Client: How does a binder cover a surface where greasy side chains sit among amides and charges? My target is a TIR domain-containing protein from unclassified Bdellovibrionales.

Its sequence is: MKSIYICHDKSDIFHANQIKNMFELENIVCENLNQADVYLFIFSDSANRSKKVLDELQKIVSLDKKFLTLKYTDKIPSDELSFYIGATQWMDMNKEQSMRDLLSKVLHQIR

My starting 68-residue minibinder is: NPAEKLIKFIKKTLKEEVELANEMLKEALEGEDGEDGGLSVEEVIKSIIEAIKVFIKFILKEIKLVLQ

This is the structural model for those sequences.
């Protein structure tokens, strides 16, 4: 079964819920950080200041996992965050994007 | 059927977003401003508004694709 983990700050729960439901339509479920097949990171103003997010990204990288960054802000990532996300693929969620675009990008990354 | 899938997605998501909003606003109004668990009322409202903006954009795009 295919699964995702969505790394997000508490204030981004509404975005995370939308993404969760979109993947569930394709029978892709949310799984814990240690067990997921694909990792998504919600980048926002709040995430830029979030220790929870930074700790989780560090853990994902330590598991030798890559993640897709979902961009909700035009702000520049903090120095600490840039270390982890600078080389990742990005998708701009403020542009007119379809669910198919997001699903296609993520599904190409699933082994 | 793509229209049926889209309607199901919209209904489920709206229901869950209302439930989440109620829970977070209740916590914020009770004044639990704890470092880890507390968003202010302003922060919760701002988060809801931003999420609605993105949600509407996704829905409008998907409606356009279904009608093609």
């Amino acid at each position: 079964m295919k699964s995702i983990y969505i790394c997000h700050d508490k204030s981004d729960i509404f975005h995370a819920n939308q993404i969760k439901n979109m993947f569930e339509l394709e029978n892709i479920v949310c799984e814990n950080l240690n067990q997921a097949d694909v990792y998504l990171f919600i980048f926002s103003d709040s995430a830029n200041r979030s220790k929870k997010v930074l700790d989780e990204l560090q853990k994902i990288v330590s598991l030798d996992k890559k993640f897709l960054t979902l961009k909700y802000t035009d702000k520049i990532p903090s120095d600490e965050l840039s270390f982890y996300i600078g080389a990742t693929q990005w998708m701009d969620m403020n542009k007119e994007q379809s669910m198919r675009d997001l699903l296609s990008k993520v599904l190409h990354q699933i082994r | 059927n793509p229209a049926e899938k889209l309607i199901k997605f919209i209904k489920k998501t709206l229901k869950e977003e209302v439930e989440l909003a109620n829970e977070m606003l209740k916590e914020a109004l009770e004044g639990e401003d704890g470092e880890d668990g507390g968003l202010s009322v302003e922060e919760v409202i701002k988060s809801i508004i931003e999420a609605i903006k993105v949600f509407i954009k996704f829905i409008l795009k998907e409606i356009k694709l279904v009608l093609q």

Consultant: It has to bury nonpolar groups while finding partners for polar ones, here using two helices and a loop. All structures and outcomes are computed predictions, not measurements. Each trial changes the current lead, the best binder so far.

Client: How would you classify Glu16 to Lys with Glu17 to Pro, in helix 1?

Consultant: Strongly affinity-reducing, by prediction. Lys16 loses glutamate's salt bridge to target Lys20 and hydrogen bonds to target Asn17 and Asn21. Pro17 gives up a bond to target Asn17 and only grazes target Phe14. Charge reversal and helix distortion may both contribute.

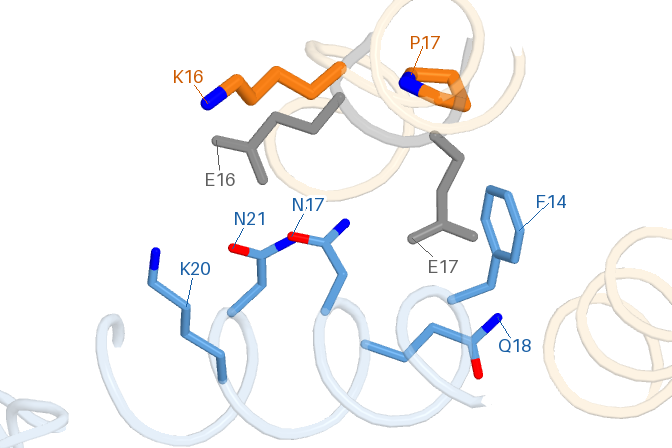
Glu16 to Lys and Glu17 to Pro, old side chains gray and new orange, with target Phe14, Asn17, Lys20 and Asn21 in blue. Each close-up shows one of several predicted models, with close polar atoms joined by dashes; the discussion ignores those that don't recur across predictions.

Client: Is Ala51 to Val with Glu62 to Asp, in helix 2, stronger or weaker than the current lead?

Consultant: Much weaker, as modelled. Val51 touches target Phe14, His15 and Gln18 but loses the backbone hydrogen bond to that glutamine, while Asp62 keeps hold of target Met99. Valine may crowd a close approach.

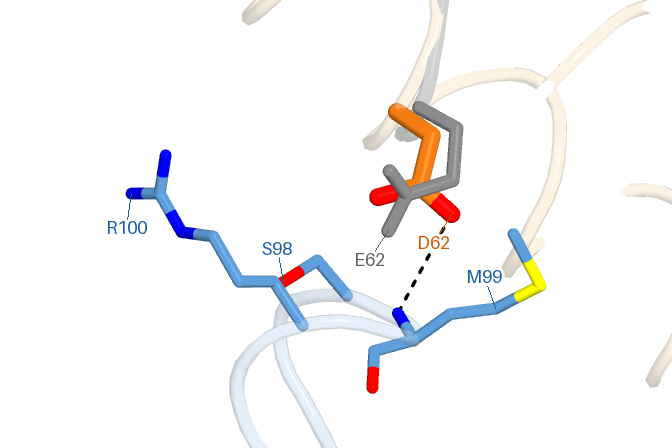
Glu62 to Asp beside target Ser98, Met99 and Arg100.

Client: Would Leu6 to Asn with Val54 to Ile bind less well?

Consultant: No, about as well, by prediction. Binder position 6 makes no lasting target contact either way. Ile54 keeps target Tyr72 but leaves target His15.

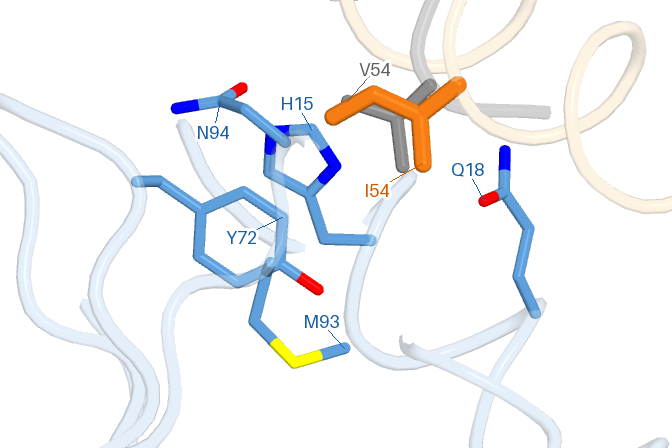
Val54 to Ile near target His15 and Tyr72.

Client: What happens with Ala21 to Ser and Val54 to Ala?

Consultant: Predicted binding stays put. Ser21 still lies against target Phe14. Ala54 loses target Tyr72 and merely brushes target His15, suggesting that valine's packing is dispensable.

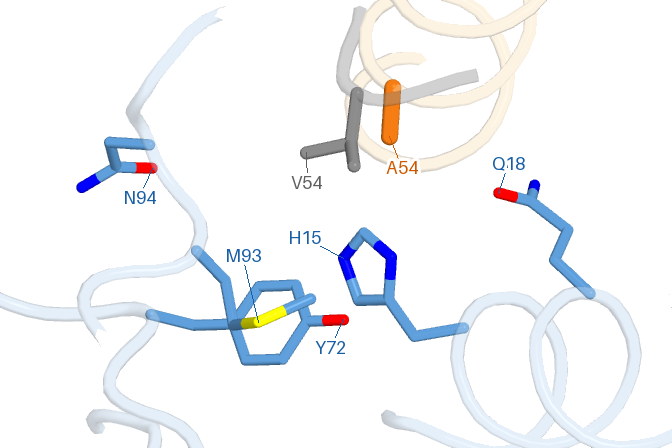
Val54 to Ala near target His15, Gln18 and Tyr72.

Client: Weaker or stronger: Met24 to Leu with Val54 to Asn?

Consultant: Stronger, by prediction, so this becomes the current lead. Leu24, in helix 1, trades target Ile13 for Lys10 while keeping target Phe14. Asn54 replaces nonpolar packing with a hydrogen bond to target His15. An amide plausibly suits that polar ring, though either change could be responsible.

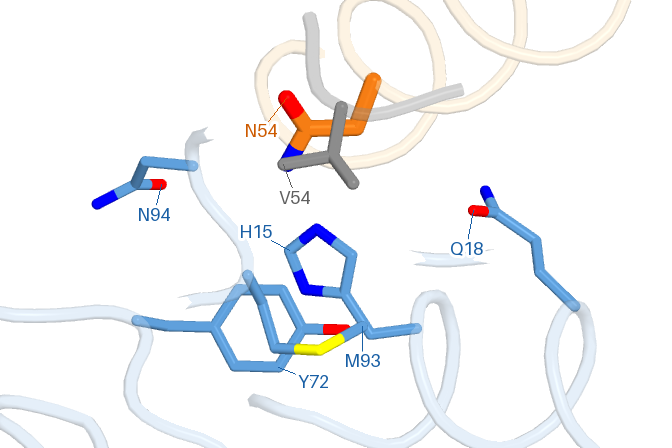
Val54 to Asn near target His15, Gln18 and Tyr72.

Client: How would you classify Leu20 to Ala with Phe55 to His?

Consultant: Affinity-reducing, as modelled. Ala20 still meets target Ile13 and Phe14 but no longer reaches Asn17, and His55 loses the packing against target Gln18. The binder shifts, perhaps because smaller side chains brace it less well.

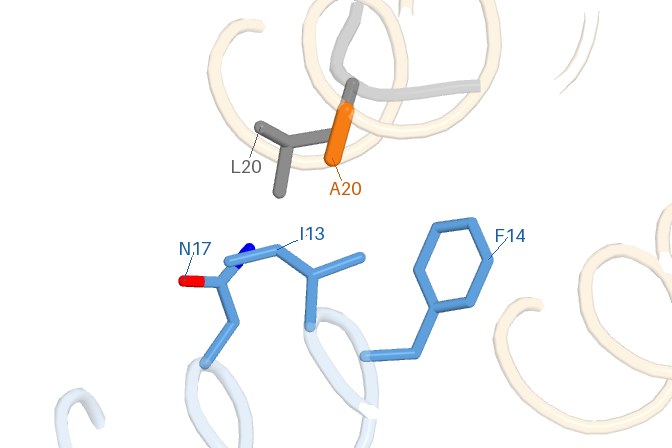
Leu20 to Ala beside target Ile13, Phe14 and Asn17.

Client: Is Glu16 to Tyr with Glu62 to Gln stronger or weaker?

Consultant: Far weaker, by prediction. The current lead's Glu16 and Glu62 pair with target Lys20 and Arg100, respectively, and neutral replacements cannot form those salt bridges. That explanation is tentative, because this variant cannot be placed reliably on the target.

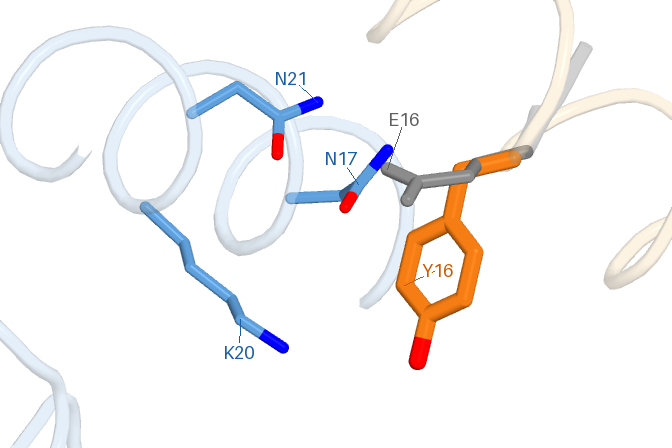
Glu16 to Tyr with target Asn17, Lys20 and Asn21.

Client: Would Leu20 to Phe with Glu62 to Leu bind less well?

Consultant: Yes, far less well, as modelled. Phe20 keeps leucine's partners, but Leu62 loses the salt bridge to target Arg100, and binder Ser47 loses its hydrogen bond to target Ser11. Lost charge, added bulk or both could explain it.

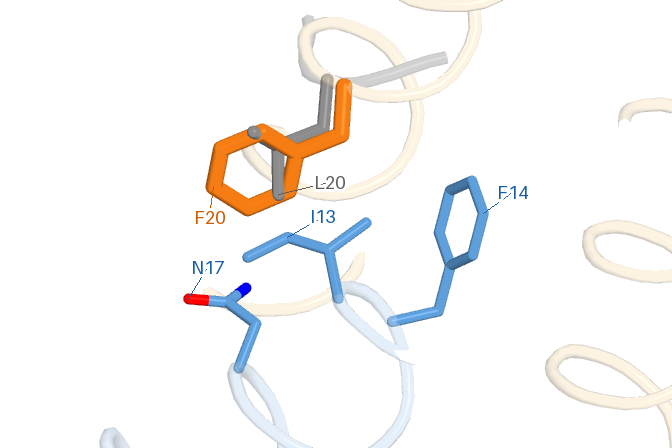
Leu20 to Phe beside target Ile13, Phe14 and Asn17.

Client: What happens with Ala51 to Gly and Phe58 to Ile?

Consultant: Predicted binding increases, and both changes join the current lead. Gly51 sheds packing against target Phe14 and His15 but keeps its backbone bond to target Gln18. Ile58 reaches target Met22 as well as Met99, although binder Asn54 loses its hydrogen bond to target His15. Less bulk may let helix 2 settle against the flexible methionines.

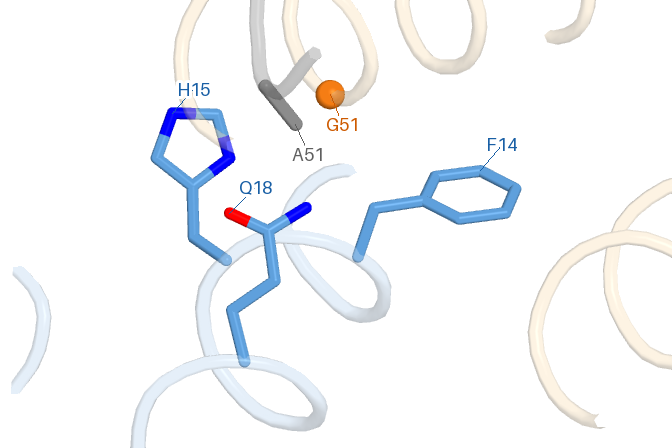
Ala51 to Gly beside target Phe14, His15 and Gln18.

Client: Weaker or stronger: Phe9 to Val with Leu24 to Val?

Consultant: Weaker, by prediction. Binder Phe9 spans target Asn21, Met22 and Leu25, whereas valine reaches only the last. Val24 loses target Lys10 and Phe14. Both helix 1 positions seem to need more reach, though their effects are not separated.

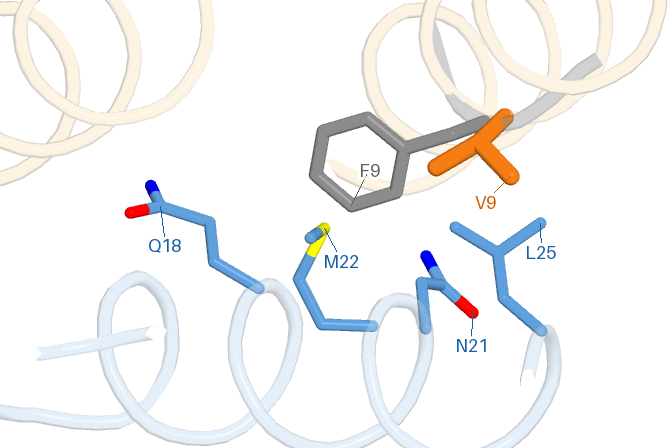
Phe9 to Val near target Asn21, Met22 and Leu25.

Client: How would you classify Leu39 to Glu, in the loop, with Ile58 to Tyr?

Consultant: Strongly affinity-reducing, as modelled. Glu39 gives up leucine's packing against target Lys10 and sits near target Asp9, which probably repels it. Tyr58 retains target Met99 but loses Met22.

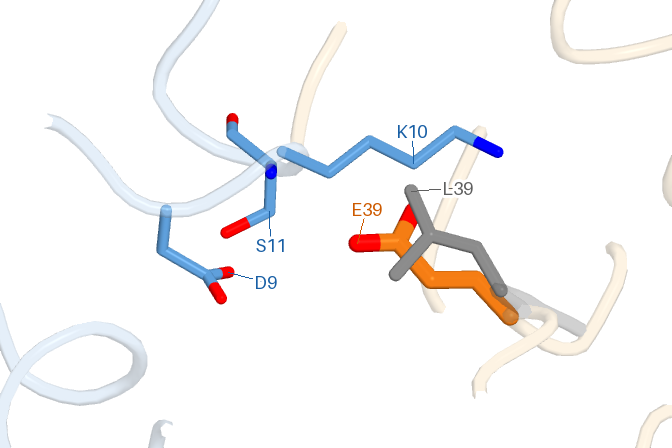
Leu39 to Glu beside target Asp9, Lys10 and Ser11.

Client: Is Leu39 to Met with Asn54 to Ile stronger or weaker?

Consultant: Weaker, by prediction. Met39 preserves the packing against target Lys10 and Ser11. Ile54 still touches target His15, but its hydrocarbon side chain cannot replace asparagine's hydrogen bond to target Gln18.

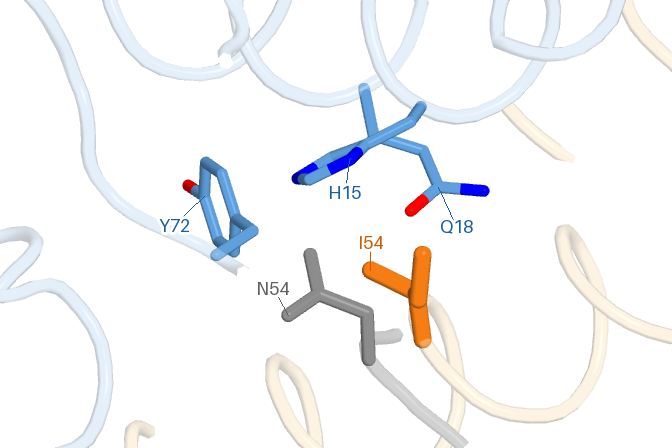
Asn54 to Ile near target His15, Gln18 and Tyr72.

Client: Would Leu39 to Met with Lys64 to Gln bind less well?

Consultant: No, it is expected to bind about as well. Met39 again keeps leucine's partners, and Gln64 turns a salt bridge with target Glu96 into a hydrogen bond. This points to Ile54 as the likelier liability in the previous trial.

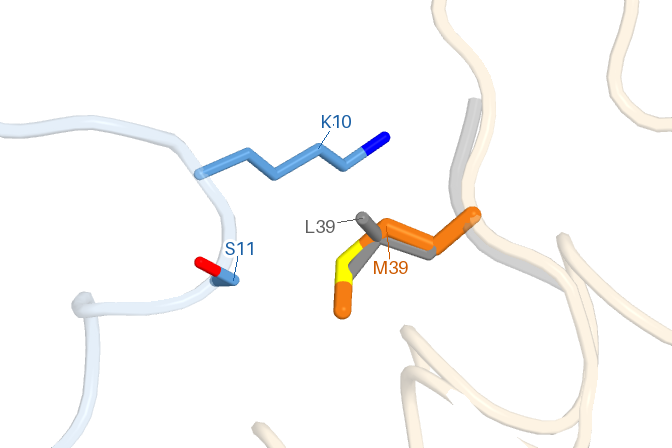
Leu39 to Met beside target Lys10 and Ser11.

Client: What happens with Leu24 to Ile and Lys64 to Ser?

Consultant: Predicted binding holds steady. Ile24 loses target Lys10 but keeps Phe14, and Ser64 lets go of target Glu96. That salt bridge, near the end of helix 2, appears optional.

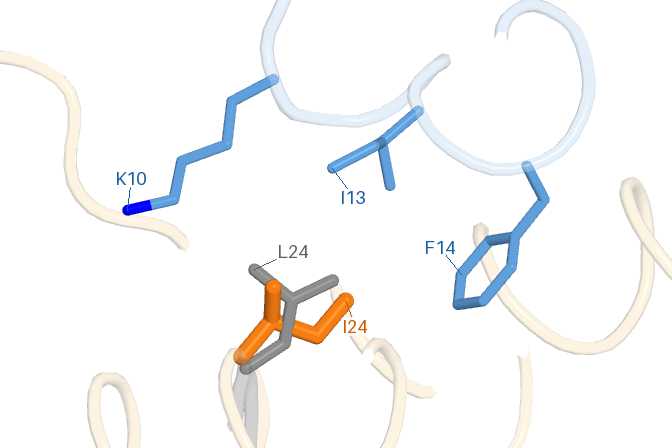
Leu24 to Ile near target Lys10, Ile13 and Phe14.

Client: Weaker or stronger: Leu24 to Asn with Glu62 to Gln?

Consultant: Weaker, as modelled. Polar Asn24 loses leucine's contact with the ring of target Phe14. Gln62 still rests against target Met22 but lacks the salt bridge to target Arg100. Either loss could matter.

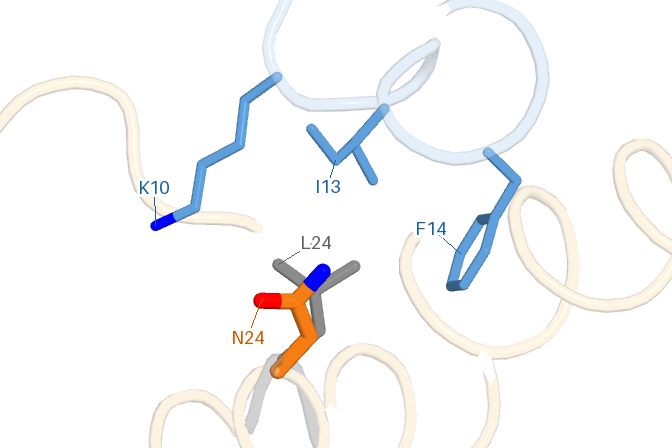
Leu24 to Asn near target Lys10, Ile13 and Phe14.

Client: How would you classify Leu39 to Asn with Phe55 to His?

Consultant: Affinity-reducing, by prediction. Asn39 leaves target Ser11 and only skims target Lys10. His55 stays against target Gln18 but loses the backbone hydrogen bond to it. Nonpolar side chains may seat these regions better.

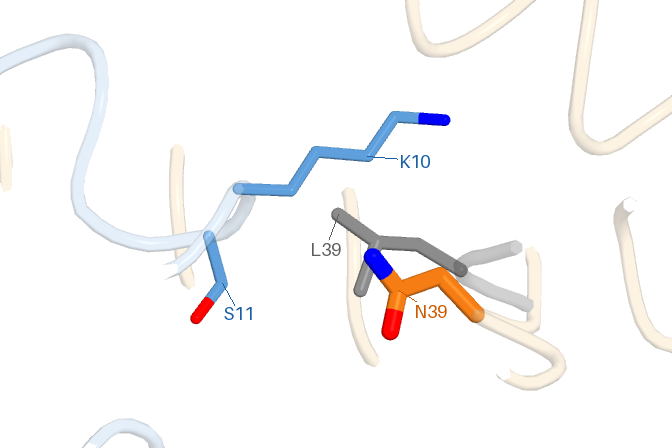
Leu39 to Asn beside target Lys10 and Ser11.

Client: Is Glu17 to Gln with Asn54 to Ser stronger or weaker?

Consultant: Neither, it is predicted to be on par with the current lead. Gln17 keeps the hydrogen bonds to target Asn17 and Gln18, so charge seems unnecessary there. Ser54 bonds to target His15 and Gln18, its hydroxyl apparently standing in for the amide.

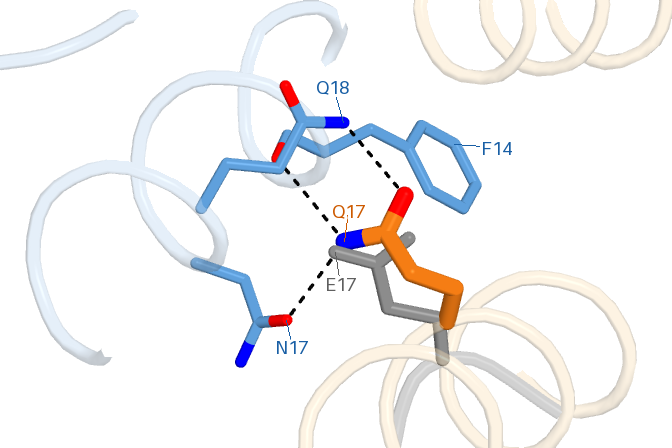
Glu17 to Gln beside target Phe14, Asn17 and Gln18.

Client: Would Glu50 to Val with Glu62 to Ser bind less well?

Consultant: Yes, less well, as modelled. Binder position 50 hardly reaches target His15 in either form, while short, neutral Ser62 loses target Met22 and Arg100. That makes position 62 the likelier cause.

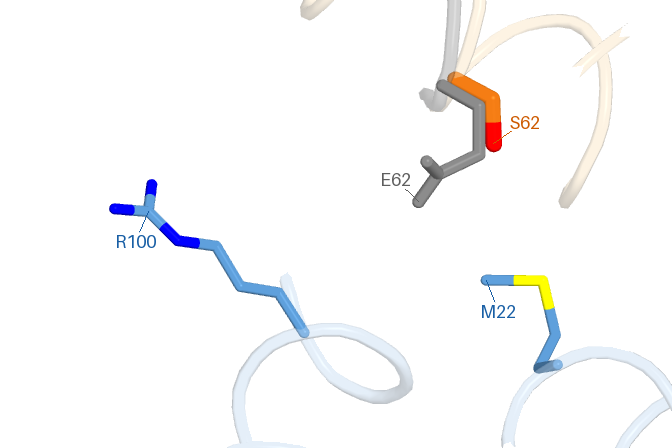
Glu62 to Ser near target Met22 and Arg100.

Client: What happens with Glu17 to Gln and Asn54 to Thr?

Consultant: Predicted binding stays about the same. Gln17 again preserves glutamate's hydrogen bonds. Thr54 keeps the bond to target Gln18, adds one to target His15 and touches target Tyr72. Losses elsewhere, including binder Phe55's backbone bond to target Gln18, may offset those gains.

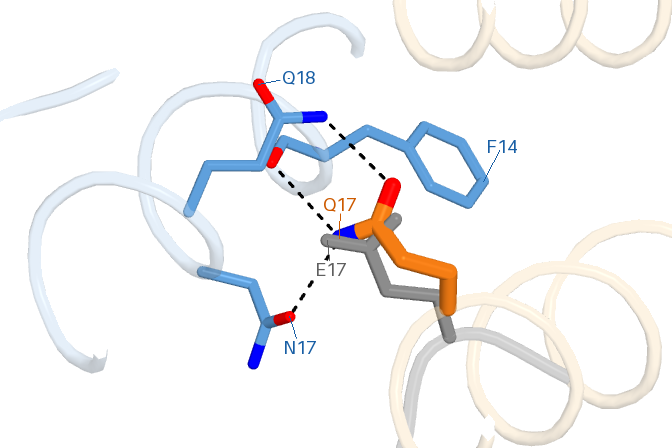
Glu17 to Gln with target Phe14, Asn17 and Gln18.

Client: Which design comes out best overall?

Consultant: The one carrying Met24 to Leu, Val54 to Asn, Ala51 to Gly and Phe58 to Ile. It is predicted to bind far better than the start, with a confidently modelled interface.

Its sequence is: NPAEKLIKFIKKTLKEEVELANELLKEALEGEDGEDGGLSVEEVIKSIIEGIKNFIKIILKEIKLVLQ

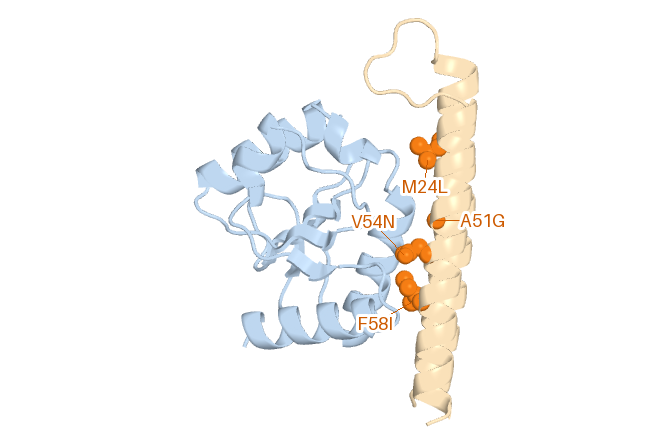
The final complex, target pale blue and binder pale orange, with side chains that differ from the start as orange spheres.

Client: So what does this target want from a binder?

Consultant: The predictions favor nonpolar packing around a hydrogen-bonded center, though paired changes make each position's role an inference. On the binder, that means Leu20 and leucine or isoleucine at 24 against target Phe14, Phe9 across target Met22 and Leu25, and leucine or methionine at 39 against target Lys10 and Ser11. Helix 2 does best with tiny Gly51 and Phe55 by target Gln18, and Ile58 against target Met22 and Met99.

Among polar positions, they favor binder Glu16 facing target Lys20 and binder Glu62 facing target Arg100. Position 17 takes glutamate or glutamine, and 54 takes asparagine, serine or threonine, all bonding to target Gln18. They disfavor removing the charges at 16 and 62, proline within helix 1, extra bulk at 51, shortened side chains at 9, 20 or 24, and an acid beside target Asp9.